Design review: an antibody Fv against a bacterial DUF2442 domain-containing protein

Target sequence: MDITHVEAIANHRLRVTFREHGSKIFDLRPYLGKGIFKELKNERYFRKVRIVRGGIEWPHQQDLSAETLYYRSVPLR

Starting Fv, numbered sequentially along each chain: VH: QVQLQESGPGLVEPSGTLSLTCAVSGGSLSKSQAWTWVRQTPGTGLEWIGEIDHLEVPLYNPSLKSRVTISVDKSKNQFSLKLSSVIAADTAAYYCARFQALYRAFDYWGQGTLVTVSS VL: DIQMTQSPSSLSASVGDRVSITCRASQNIGSYLNWYQQKPGKAPKLLINAASRLQSGVPSRVSGSGSGTDFTLTISSLQSEDFATYYCQQSYDLLLTFGQGTKVEIK

The two are predicted to dock like this:
Amino acid sequence: MDITHVEAIANHRLRVTFREHGSKIFDLRPYLGKGIFKELKNERYFRKVRIVRGGIEWPHQQDLSAETLYYRSVPLR
Amino acid sequence: QVQLQESGPGLVEPSGTLSLTCAVSGGSLSKSQAWTWVRQTPGTGLEWIGEIDHLEVPLYNPSLKSRVTISVDKSKNQFSLKLSSVIAADTAAYYCARFQALYRAFDYWGQGTLVTVSS
Amino acid sequence: DIQMTQSPSSLSASVGDRVSITCRASQNIGSYLNWYQQKPGKAPKLLINAASRLQSGVPSRVSGSGSGTDFTLTISSLQSEDFATYYCQQSYDLLLTFGQGTKVEIK
Repeated sequence: MDITHVEAIANHRLRVTFREHGSKIFDLRPYLGKGIFKELKNERYFRKVRIVRGGIEWPHQQDLSAETLYYRSVPLR
Repeated sequence: QVQLQESGPGLVEPSGTLSLTCAVSGGSLSKSQAWTWVRQTPGTGLEWIGEIDHLEVPLYNPSLKSRVTISVDKSKNQFSLKLSSVIAADTAAYYCARFQALYRAFDYWGQGTLVTVSS
Repeated sequence: DIQMTQSPSSLSASVGDRVSITCRASQNIGSYLNWYQQKPGKAPKLLINAASRLQSGVPSRVSGSGSGTDFTLTISSLQSEDFATYYCQQSYDLLLTFGQGTKVEIK
């Protein structure tokens, strides 16, 4: 699972592009009640997402694996 | 290998709460997996109820979302289903299963347990 | 919701027969289609994922094909252990949905 692009979009969603599977939409809202993920409720902080080896990460070490992003995302319409 | 076993009352009164537990042995949930509840009736066939991932984040079938809760007890390696306000149409065989994202499929299933909503 | 429609609902066949079961999705699901076998009183068993990828321990007489909206499960030479109900299931959407099943009975 190689991620080539990640973009924060409205309503705490991510547009994630996979090398072999195209772009998908990941909804982060179900995660916002869980531990350190609560900080992502802040939209300015949420936009600081970046690609790392094996997934994505925010500055205070919130992370999601590429596997989670892949299987819980929906294809772009 | 991984084994799943459903348990819980087989009879529930109308408007009551259906409550089931799935005991898991032979493994724990990886980042690519989710614990899942599926039910089956002769009339409606197989229906996905919902799942819970390794971060304990649930996703539910929208048709059931207002009535369903899935949770995990990591100390017992178990996960549970609660379905509130049950009606006769909730009578079904209930299965727990593992969703494997690498296959995008259910690779292990429990034996199933019949739950009847008394009329 | 993505609706999955199987055909036929049931069929009768003899040992040695070639059997085909079809599954149609209400929208394009790529190759995100699984097949399960279920015998009476038992849980479903995964046979095929990704439309055509045979699971370990499944005999080579079982195969899957198709993409987009139309999919087929084929048993090239039916054996006694193949009499069961078969279900397709899409894994394209987060809301996972199953076909209504196809019962394969002995003639």

All structures and binding effects here are computed predictions, not laboratory measurements.

Round 1. VH D53A replaces a CDR-H2 aspartate that hydrogen-bonds to target Y31 and lies against target R72, forming a salt bridge with it. The result is a large predicted loss. The variant cannot be placed on the target with confidence, which suggests that the carboxylate helps anchor the interface. The starting design remains the current lead.

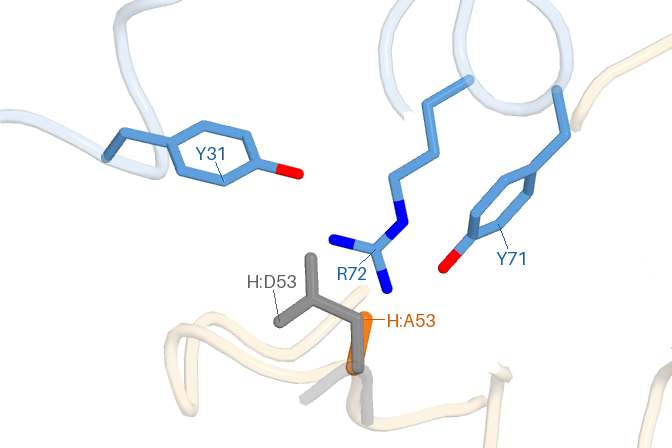
VH D53A overlaid on the earlier pose beside target Y31, Y71 and R72, with the old side chain gray, the new one orange and target residues blue. The close-ups each come from a single predicted structure, whose polar contacts are dashed; the discussion ignores those that don't recur across predictions.

Round 2. VH F99I changes a CDR-H3 phenylalanine resting on target Y71. Predicted affinity is higher, and this becomes the current lead. I99 makes no lasting contact, but VH A101 moves from target Y71 to E67, VH L102 reaches target Y70, and VH S32 hydrogen-bonds to target S65. VH R104 also leaves the like-charged target K24. The smaller side chain may let the loop settle more comfortably.

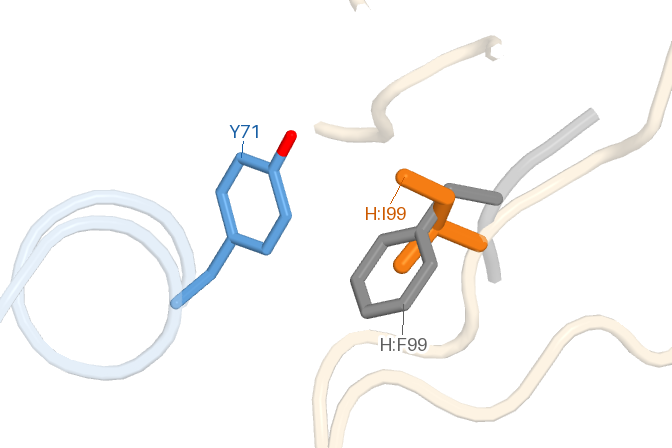
VH F99I with target Y71.

Round 3. VH S32K/Q100K swaps the CDR-H1 serine bonded to target S65 and a CDR-H3 glutamine with no stable contact. The pair brings a predicted gain, and both are carried forward. K32 leans on target S65, while K100 stays out of contact. Added positive charge near target E67 might help, but neither swap can be credited separately.

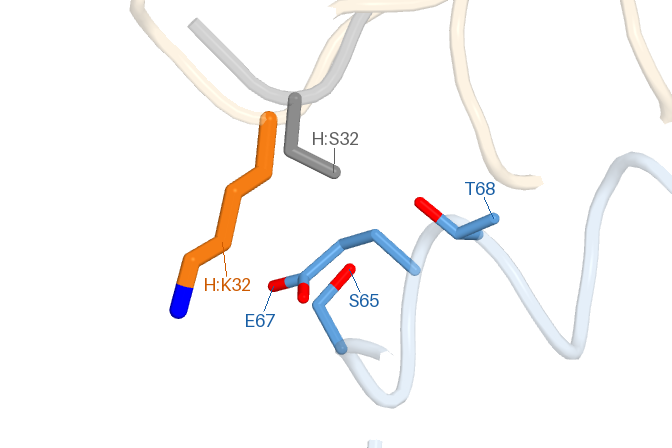
VH S32K with target S65, E67 and T68.

Round 4. VH Q33H/L102R alters a glutamine that grazes target Y71 and a leucine nestled against target M1, H21 and Y70. Predicted affinity is much lower. H33 holds no contact, R102 only brushes target M1, and VH E51 loses its packing against target R72. Giving up the leucine's hydrophobic fit is a plausible cause, though the histidine may contribute.

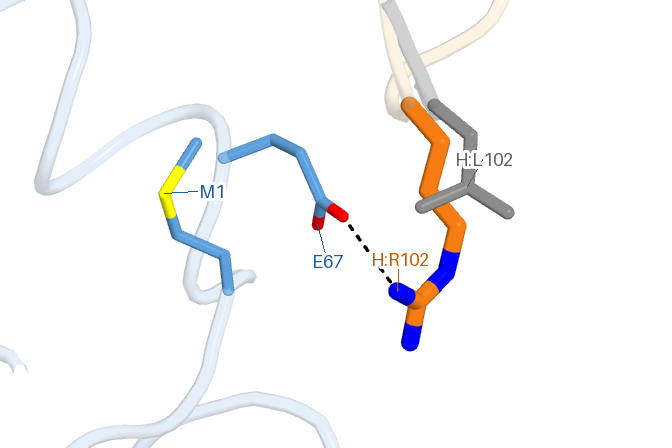
VH L102R with target M1 and E67, the old binder overlaid on the new pose.

Round 5. VH L102R/VL D93G combines the same leucine swap with removal of a CDR-L3 aspartate that skims target V74. This gives a predicted loss. G93 is out of contact and R102 just reaches target E67. VH K32 gains a salt bridge to target D63, apparently too little to offset the vacated leucine site and the lost packing of VH A34 on target Y71 and VH E51 on target R72.

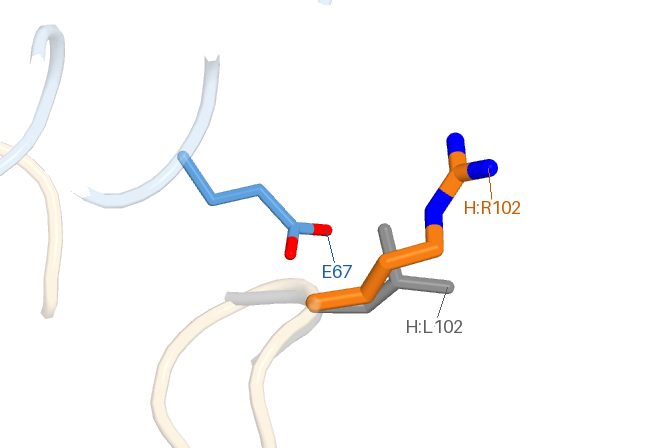
VH L102R with target E67, the old binder overlaid on the new pose.

Round 6. VH A101L/L102R changes the alanine touching target E67 along with the leucine on target M1, H21 and Y70. Predicted affinity is lower. The pose shifts, with L101 against target E67 and R102 scarcely reaching it. The bridge from VH K32 to target D63 appears again, as do the packing losses at VH A34 and E51. The bulkier loop probably fits less well.

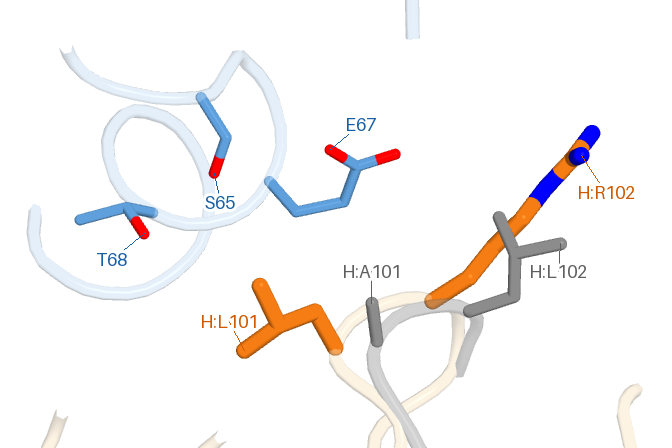
VH A101L/L102R with target S65, E67 and T68, the old binder overlaid on the new pose.

Round 7. VH L102R/VL S91G pairs the leucine swap with a change to a CDR-L3 serine that has no persistent target contact. A large predicted loss follows. G91 makes no contact either, and R102 only grazes target G54 and E67. In CDR-H2, VH E51 and D53 lose packing, and VH E56 loses its backbone hydrogen bond to target K34. The disturbance seems to spread beyond the edited loops.

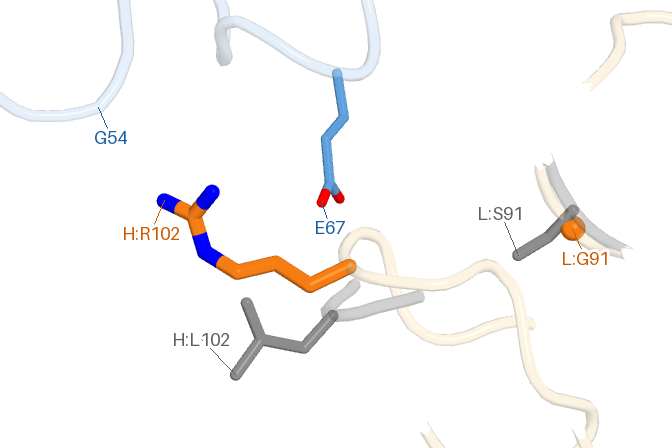
VH L102R/VL S91G with target G54 and E67, the old binder overlaid on the new pose.

Round 8. VH A101L alone enlarges the alanine beside target E67. The outcome is a predicted loss. L101 settles on target Y71, while VH D53 loses its packing there, VH R104 loses its hydrogen bond to that residue's backbone, and VH L102 leaves target H21. The extra bulk appears to displace useful neighbors.

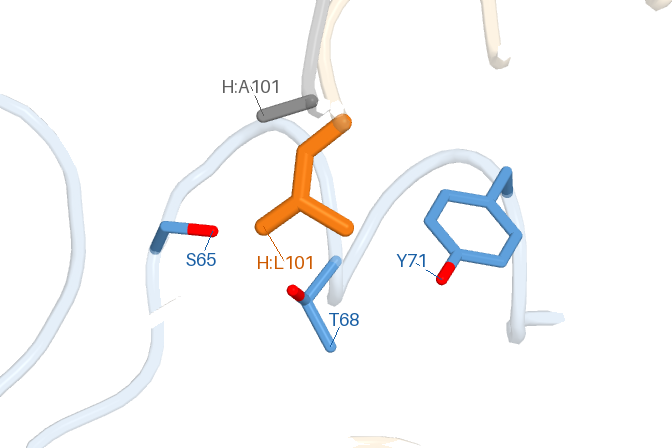
VH A101L with target S65, T68 and Y71, the old binder overlaid on the new pose.

Round 9. VH E51F/A101S replaces a glutamate salt-bridged to target R72 and the alanine on target E67. Predicted affinity falls sharply. F51 lies against target Y71 and R72, and S101 against target E67 and Y71, but the glutamate's bridge is gone and VH D53 and L59 no longer pack against the arginine. Lost charge pairing is a likely cause, although the serine's share is unknown.

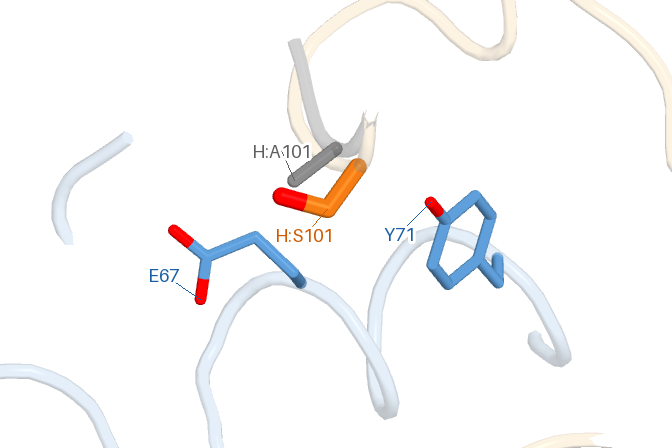
VH A101S with target E67 and Y71, the old binder overlaid on the new pose.

Round 10. VH I52E/L59K puts charges in place of an isoleucine that lightly contacts target R72 and a leucine pressed against it. The predicted loss is large, and no reliable pose emerges. Lysine could repel the arginine, or glutamate could unsettle the support of CDR-H2, but the two effects cannot be separated.

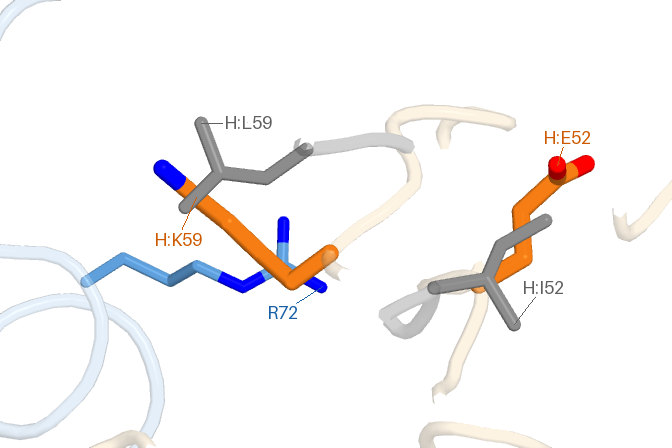
VH I52E/L59K with target R72.

Round 11. VH L102R now stands alone, replacing the leucine on target M1, H21 and Y70. Predicted affinity is much lower. R102 contacts target H21 and Y70 and even hydrogen-bonds to the histidine, but target M1 is released. VH D53 loses packing on target Y71, and VH E51 on target R72, the latter as in every L102R variant. The site seems to prefer a compact hydrophobic group to a long, charged one.

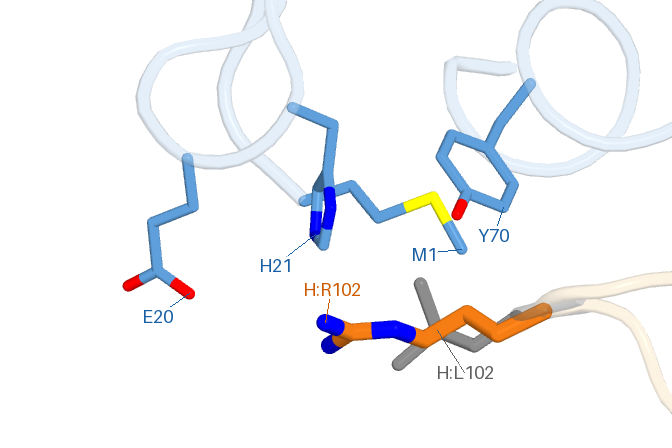
VH L102R with target M1, E20, H21 and Y70.

Round 12. VL D93G by itself removes the aspartate that skims target V74. Predicted affinity is essentially unchanged, and the current lead stays. G93 has no contact, VH K31 replaces K32 at target S65, and VH L102 slips off target M1. The aspartate looks dispensable, which points to VH L102R as the main cost in round 5.

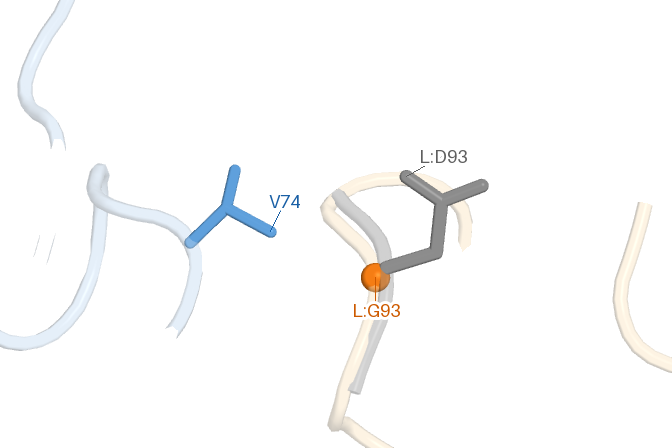
VL D93G with target V74.

Round 13. VH A34P/VL Y92N swaps an alanine against target Y71 and a tyrosine against target P75. This yields a predicted loss. Both new residues keep the same partners, so the contacts do not explain it. Proline may strain the backbone, or asparagine may cover target P75 less well.

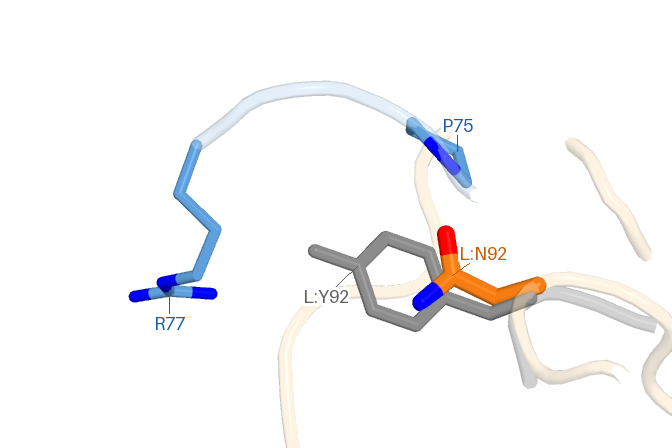
VL Y92N with target P75 and R77.

Round 14. VH Q33Y/VL Y92R changes the glutamine grazing target Y71 and the tyrosine on target P75. Predicted affinity is higher, and the pair enters the current lead. Y33 makes a backbone hydrogen bond to target Y71, while R92 keeps the packing on target P75 and hydrogen-bonds to its backbone. VH L55 also reaches target F37. The new bonds may account for the gain, but neither swap is isolated.

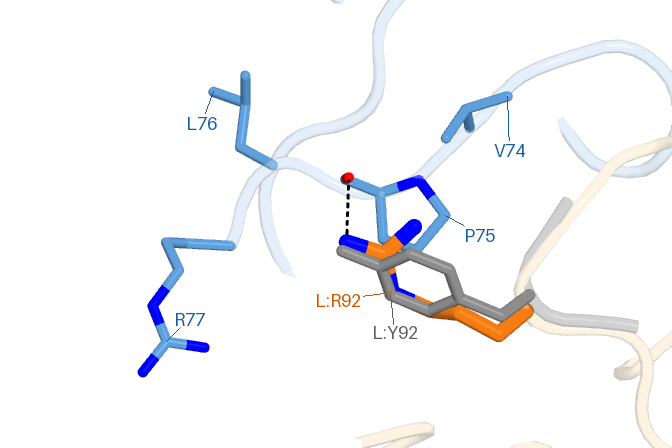
VL Y92R with target V74, P75, L76 and R77.

Round 15. VH E51Q neutralizes the glutamate that packs against and salt-bridges target R72. A predicted loss results. Q51 only brushes target Y71 and R72. VH D53 loses its own bridge to the arginine, and the backbone hydrogen bond to it passes from VH V57 to P58. Since glutamine is similar in size, the negative charge probably organizes this cluster.

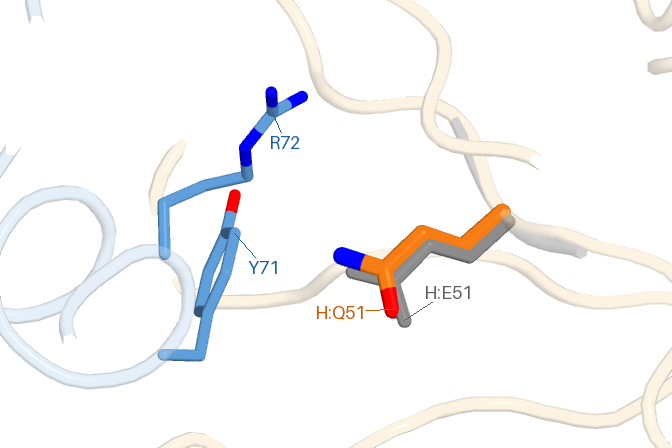
VH E51Q with target Y71 and R72.

The best design comes from round 14 and carries VH S32K/Q33Y/F99I/Q100K and VL Y92R. Its modelled interface is confident, with a large predicted gain over the start.

Final sequence: VH: QVQLQESGPGLVEPSGTLSLTCAVSGGSLSKKYAWTWVRQTPGTGLEWIGEIDHLEVPLYNPSLKSRVTISVDKSKNQFSLKLSSVIAADTAAYYCARIKALYRAFDYWGQGTLVTVSS VL: DIQMTQSPSSLSASVGDRVSITCRASQNIGSYLNWYQQKPGKAPKLLINAASRLQSGVPSRVSGSGSGTDFTLTISSLQSEDFATYYCQQSRDLLLTFGQGTKVEIK

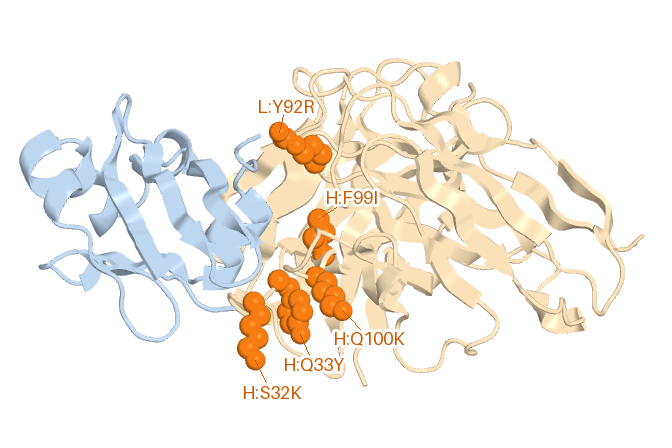
The whole final complex, with the target pale blue, the binder pale orange and side chains that differ from the start as orange spheres.

The predictions favor a binder built around target R72, with acidic side chains at VH 51 and 53 and nonpolar packing from VH L59 and VL L94. Next to it, VH L55 and V57 cover target Y31. In CDR-H3, they favor leucine at VH 102 against target M1, H21 and Y70, a small alanine at VH 101, and isoleucine over phenylalanine at VH 99.

The lysines at VH 32 and 100 are supported only as a pair, as are VH Y33 and VL R92, which hydrogen-bond to target Y71 and P75. VL 93 tolerates glycine. The models argue against removing either CDR-H2 charge at VH 51 or 53, placing arginine at VH 102 or leucine at VH 101, and using the combinations VH I52E/L59K or VH A34P/VL Y92N.